# Design review: an antibody Fv against the VIT domain of mouse von Willebrand factor A domain-containing protein 5B2

Target VIT domain: MPGLYCPTSWTPLPLTDSCVRAYAKGPCLSLRARLTYHNPQPQPVEGVFVYPLAEAEVVSGFEAEAAGRRVSFQLHSRRRSQAACCRALGPGLGTSTPRRCAQGHLVLNLAQARSTLVLPTGLVAAAGTMTVTLCSSR

Starting Fv: VH: QVQLVQSGAEVKKPGASVKVSCKASGYTFTNYPIHWVRQAPGQGLEWMGRIEGNSGETKYAPRLQDRVTMTRDTSTSTVYMELSSLRSEDTAVYYCARINHRGPNDYWGQGTTVTVSS VL: DVVMTQSPLSLPVTLGQPASISCKSSQSIDEDSIVNTLHWFQQRPGQSPRRLIYKISKRDSGVPDRFSGSGSGTDFTLKISRVEAEDVGVYYCMQAEIFTLTFGQGTRLEIK

Binder residues carry H: for the heavy chain or L: for the light chain, and target residues have no prefix. Numbering is sequential along each chain. All structures and binding outcomes here come from computation, and none has been measured.

The site centres on target residues P7 to P12, where a loop (P7, T8, S9) runs into a strand (W10, T11, P12). In the starting design, CDR-H3 lies against P7, T8 and W10, and H:H101 makes a backbone-to-backbone hydrogen bond with T8. CDR-H1 meets S9 and T11, while CDR-H2 reaches P12 and M1. The light chain supplies hydrophobic side chains: L:I34 and L:V35 lie around V118, L:I98 rests on W10 and V50, and L:F99 covers M1, Y5 and V50.

Each candidate is compared with the parent sequence, the best design up to that point.

## 1. H:P33->T

With H:P33->T in CDR-H1, the candidate outperforms the starting design in silico and becomes the parent sequence. Proline only grazes S9 and T11 and cannot donate a hydrogen bond. Threonine bonds to the backbone of S9 through its hydroxyl.

Nearby, H:R50 gains a hydrogen bond to the W10 backbone, H:E52 meets T11 and H:N31 meets Q41. A short polar side chain probably suits this position because the target offers accessible backbone at close range.

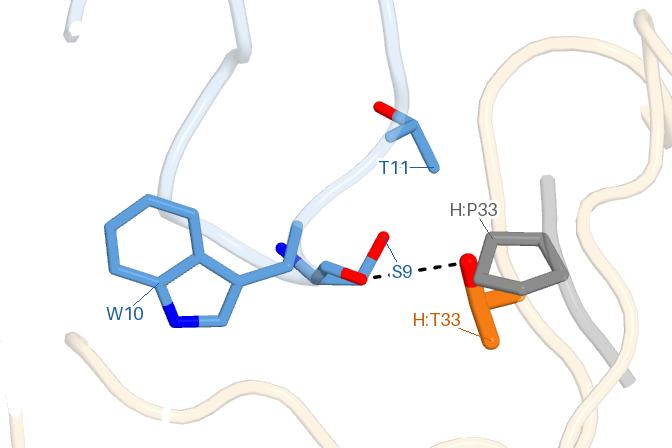
H:P33->T beside S9, W10 and T11, with the old side chain in gray, the new one in orange and target residues in blue. These views use one predicted model apiece and draw its polar contacts as dashes; the discussion ignores those that don't recur across predictions.

## 2. H:E52->A

The CDR-H2 change H:E52->A outperforms the parent sequence by a wide margin in silico and is carried forward. Glutamate lies against T11 and P12, whereas alanine touches only P12. H:N54 now hydrogen-bonds to the P12 backbone, H:T33 settles against S9 and L:I98 reaches V118, although H:E57 leaves M1.

Neither T11 nor P12 offers a charge to balance a carboxylate. A methyl group plausibly avoids the cost of burying that charge and lets the neighbouring residues fit the strand more closely.

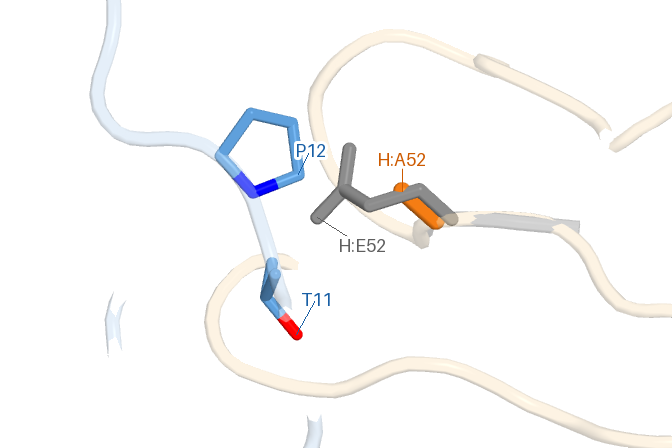
H:E52->A with target residues T11 and P12.

## 3. H:T33->Y

H:T33->Y underperforms severely in silico, so threonine stays. In the parent sequence, H:T33 rests against S9 and hydrogen-bonds to S9 and T11 through both its side chain and its backbone.

The tyrosine candidate cannot be placed reliably on the target, so its contacts are unknown. The likely explanation is that a large ring does not fit where threonine sits so close to the target backbone.

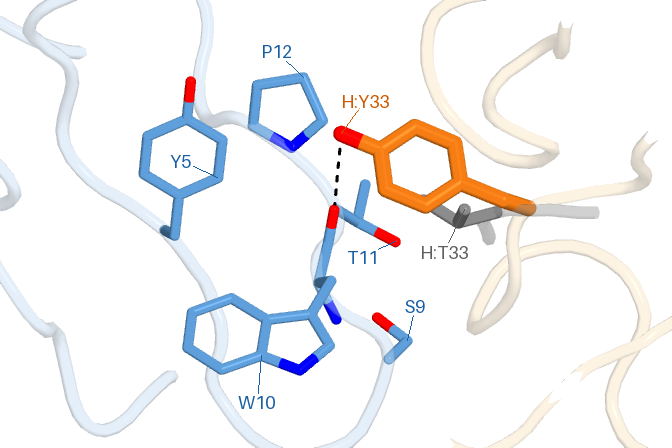
H:T33->Y with target residues Y5 and S9 through P12.

## 4. L:I34->Y

In CDR-L1, L:I34->Y performs about as well as the parent sequence in silico and is not adopted. Isoleucine contacts T97 and P120. Tyrosine instead lies among P7, W10, E46, V48 and L93, and hydrogen-bonds to E46.

H:R102 gives up T8 and forms a salt bridge with E46, while L:S33 meets G94 and L:I98 meets V50. These new contacts bring no predicted advantage, perhaps because they only compensate for those lost.

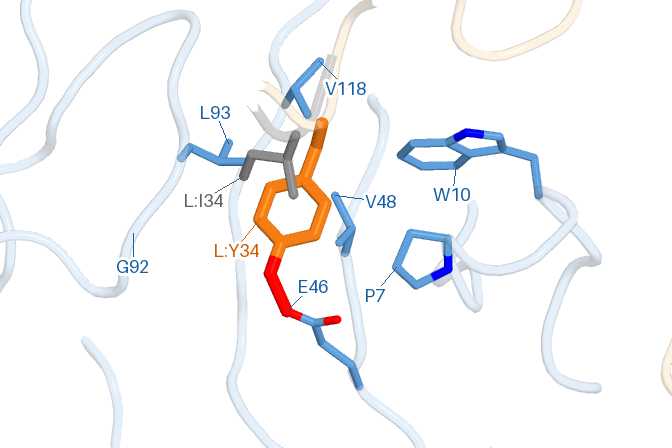
L:I34->Y among target residues including P7, W10, E46, V48 and L93.

## 5. H:I99->S

The candidate carrying H:I99->S in CDR-H3 falls far below the parent sequence in silico, and isoleucine is kept. H:I99 only brushes T8 and S9, and the serine version yields no trustworthy arrangement of the complex.

Direct contacts do not explain so large a loss. Isoleucine may support the shape of CDR-H3 from within, which a small polar side chain would do poorly.

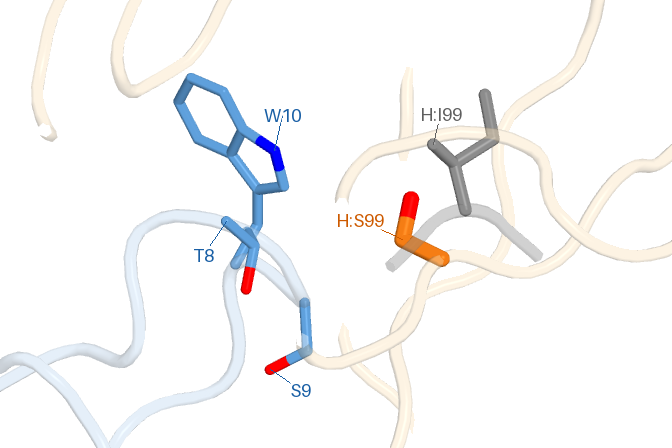
H:I99->S near target T8, S9 and W10, with the old binder superimposed on the new pose.

## 6. L:V35->I

L:V35->I makes little difference in silico, and the parent sequence keeps valine. Both side chains rest on V118 from CDR-L1. The longer isoleucine also reaches L93, and L:I98 picks up V50. This hydrophobic patch seems to have room for an extra carbon without rewarding it.

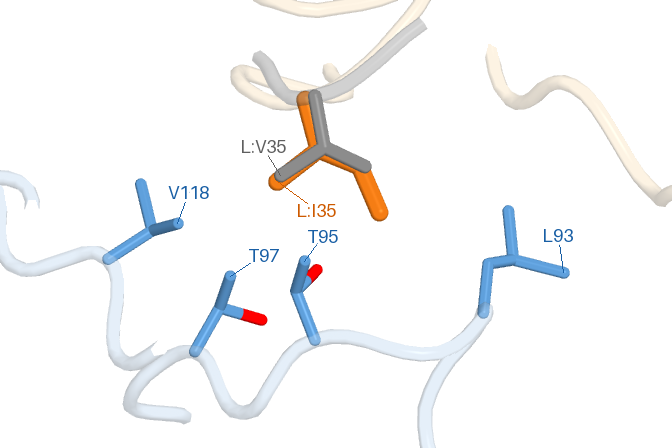
L:V35->I with target residues L93, T95, T97 and V118.

## 7. H:N31->T

In silico, H:N31->T comes out level with the parent sequence and is set aside. Either residue lies against Q41 and hydrogen-bonds to T11 through its own backbone, which may explain why the side chain matters little. H:Y32 gains contact with T8 and S9, and H:H101 with T8, while L:F99 loses V50.

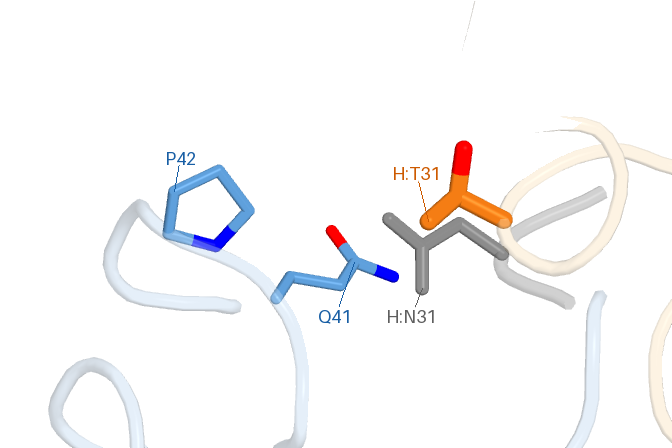
H:N31->T beside target Q41 and P42.

## 8. H:H101->F

The CDR-H3 change H:H101->F neither outperforms nor underperforms in silico, so histidine remains. Phenylalanine preserves the backbone pairing with T8 and the contact with S9, and it also reaches W10.

On the light chain, L:D30 and L:D32 form salt bridges with R99, and L:Q27 bonds to the L93 backbone. However, CDR-H1 loses the hydrogen bonds from H:N31 to T11 and from H:T33 to S9. The gains and losses may cancel.

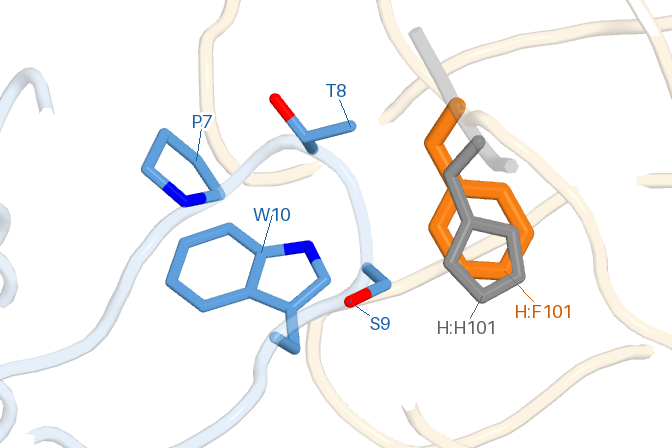
H:H101->F alongside target P7, T8, S9 and W10.

## 9. H:T33->E

H:T33->E underperforms the parent sequence in silico and is dropped. Glutamate still touches S9 and bonds to it through the binder backbone. It lacks threonine's side-chain bond to the S9 backbone and the bonds to T11.

H:N31 also loses its bond to T11, H:A52 leaves P12 and H:H101 leaves S9. New contacts from H:Y32 and H:R50 to S9, and from H:S55 to P12, apparently do not make up for this. Proline, tyrosine and glutamate together suggest that this position needs both a compact shape and a hydrogen-bond donor.

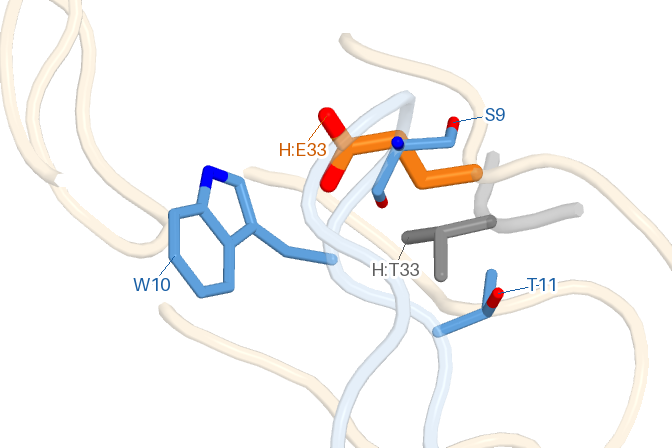
H:T33->E with target residues S9, W10 and T11.

## 10. H:H101->N

With H:H101->N, the candidate roughly matches the parent sequence in silico and is not carried forward. Asparagine keeps the backbone pairing with T8 but loses S9. Salt bridges appear from H:R102 to E46 and from L:D30 to R99, and the L:I98 backbone bonds to W10. Meanwhile, H:N31 loses its bond to T11 and L:F99 leaves V50.

Histidine, phenylalanine and asparagine fare alike here, which suggests that their shared backbone bond matters more than the side chain.

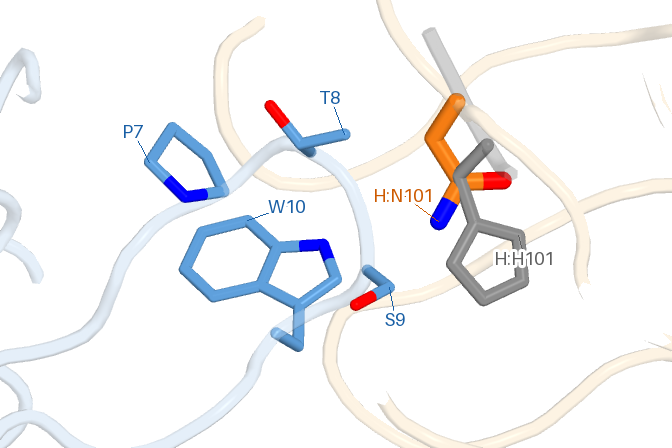
H:H101->N alongside target P7, T8, S9 and W10.

## 11. H:N31->H/H:Y32->N/H:N100->D

The combined change H:N31->H/H:Y32->N/H:N100->D slightly outperforms in silico, and this candidate becomes the parent sequence. H:H31 lies against P40 as well as Q41 but lacks the earlier backbone bond to T11. H:N32 only skims S9 and T11, much as tyrosine does, and H:D100 keeps asparagine's contact with T8.

Elsewhere, L:D30 forms a salt bridge with R99, L:V35 meets T97 and the L:I98 backbone bonds to W10. H:T33 loses the bond from its own backbone to S9, and H:H101 no longer rests on S9. Because the changes arrive together, this comparison cannot credit any one of them.

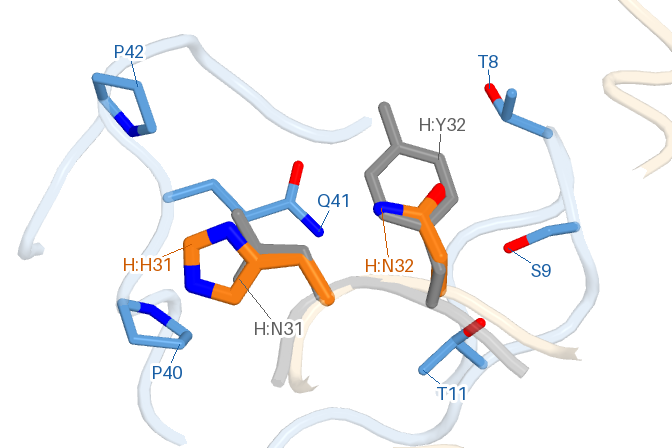
H:N31->H/H:Y32->N with target residues T8, S9, T11, P40, Q41 and P42.

## 12. H:A52->T

H:A52->T is on a par with the parent sequence in silico, and alanine stays. Threonine keeps P12 and adds T11, while H:E57 loses its packing against Y5, L:D30 its salt bridge with R99 and L:V35 its contact with T97.

Glutamate at this position also touches T11 and P12, yet does far worse than alanine. Its length or charge is therefore a likelier problem than contact with T11 itself.

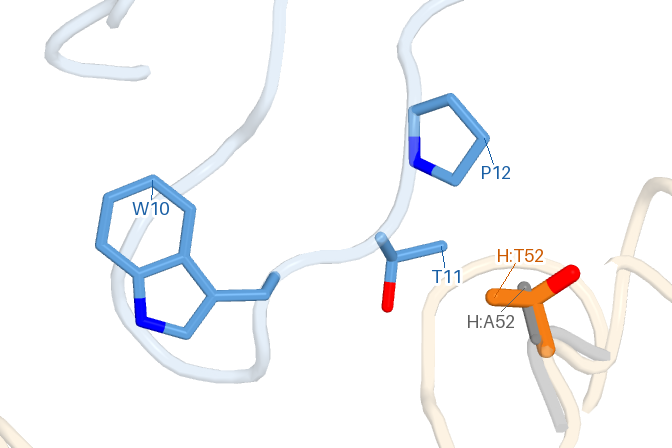
H:A52->T beside target W10, T11 and P12.

## 13. H:N32->Y

Restoring tyrosine with H:N32->Y slightly underperforms in silico, so asparagine is retained. Both residues make only glancing contact with S9 and T11, and tyrosine also brushes T8. The H:T33 backbone regains its bond to S9, and L:D32 takes over the R99 salt bridge from L:D30, which now meets L93. L:V35 loses T97, and L:I98 loses its backbone bond to W10.

This reversal isolates a small predicted benefit from H:N32. With so little direct contact, the effect may come through the way the loops sit on the target.

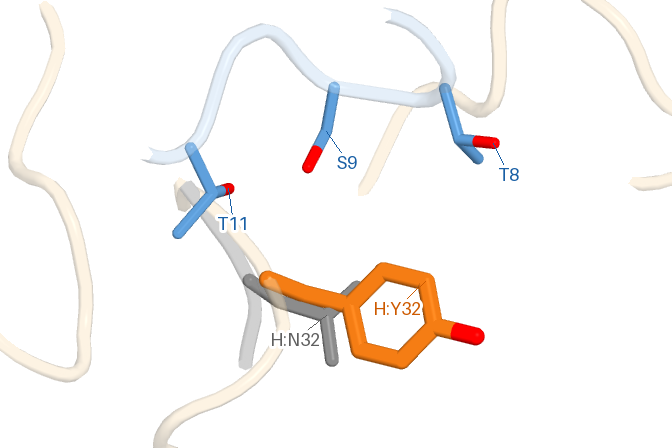
H:N32->Y with target residues T8, S9 and T11.

## 14. H:H31->N

The reversal H:H31->N leaves performance essentially unchanged in silico, and the parent sequence stands. Asparagine keeps Q41 but not P40, and H:R50 gains a bond to the S9 backbone. The L:D30 salt bridge, the L:V35 contact with T97 and the L:I98 bond to W10 all disappear.

Histidine therefore appears dispensable. The same light-chain contacts are lost in candidate 13, so their loss alone is unlikely to explain that result.

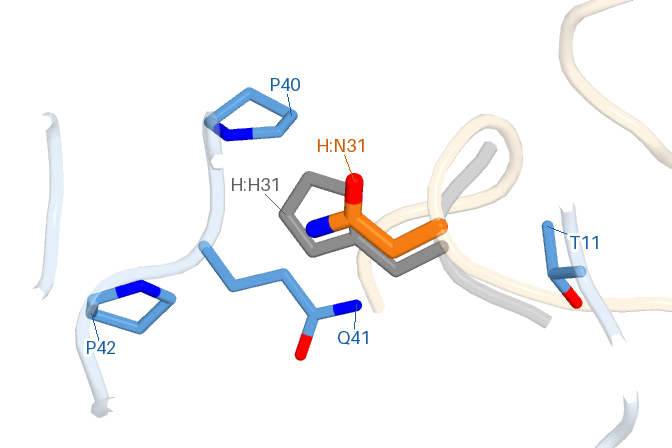
H:H31->N near target T11, P40, Q41 and P42.

## Final design and what the target wants

The best design is candidate 11: VH: QVQLVQSGAEVKKPGASVKVSCKASGYTFTHNTIHWVRQAPGQGLEWMGRIAGNSGETKYAPRLQDRVTMTRDTSTSTVYMELSSLRSEDTAVYYCARIDHRGPNDYWGQGTTVTVSS VL: DVVMTQSPLSLPVTLGQPASISCKSSQSIDEDSIVNTLHWFQQRPGQSPRRLIYKISKRDSGVPDRFSGSGSGTDFTLKISRVEAEDVGVYYCMQAEIFTLTFGQGTRLEIK

It carries H:N31->H/H:Y32->N/H:P33->T/H:E52->A/H:N100->D, with the light chain unchanged. It far outperforms the starting design in silico, and its interface is predicted with confidence.

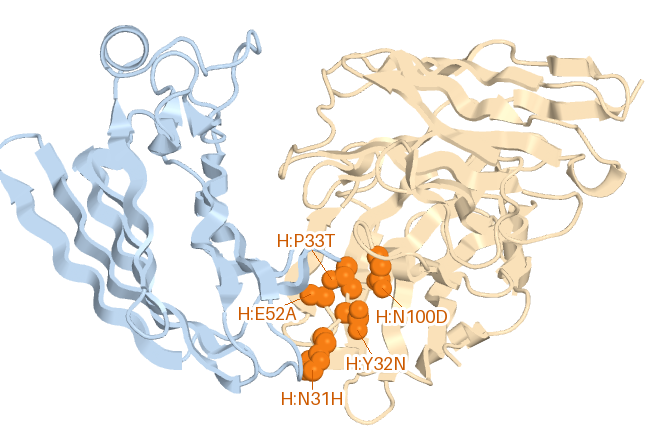
The whole final complex, with the target in pale blue, the binder in pale orange and side chains that differ from the start as orange spheres.

The predictions favor a binder that follows the target backbone from T8 to P12 with hydrogen bonds: H:H101 to T8, H:T33 to S9, H:R50 to W10 and H:N54 to P12. The clearest preferences are threonine at H:33, which also bonds to T11, and a small uncharged residue such as alanine or threonine at H:52. Isoleucine is strongly favored over serine at H:99 despite scant target contact. Asparagine is slightly favored over tyrosine at H:32, while the effect of H:D100 alone is untested.

The light chain adds hydrophobic cover over Y5, W10, V118 and P120 through L:I34, L:V35, L:I98 and L:F99. Positions L:34, L:35, H:31 and H:101 tolerate the alternatives tried, and new salt bridges to E46 or R99 bring no consistent predicted gain. The predictions argue against proline, a bulky ring or a long acidic side chain at H:33, glutamate at H:52, and serine at H:99.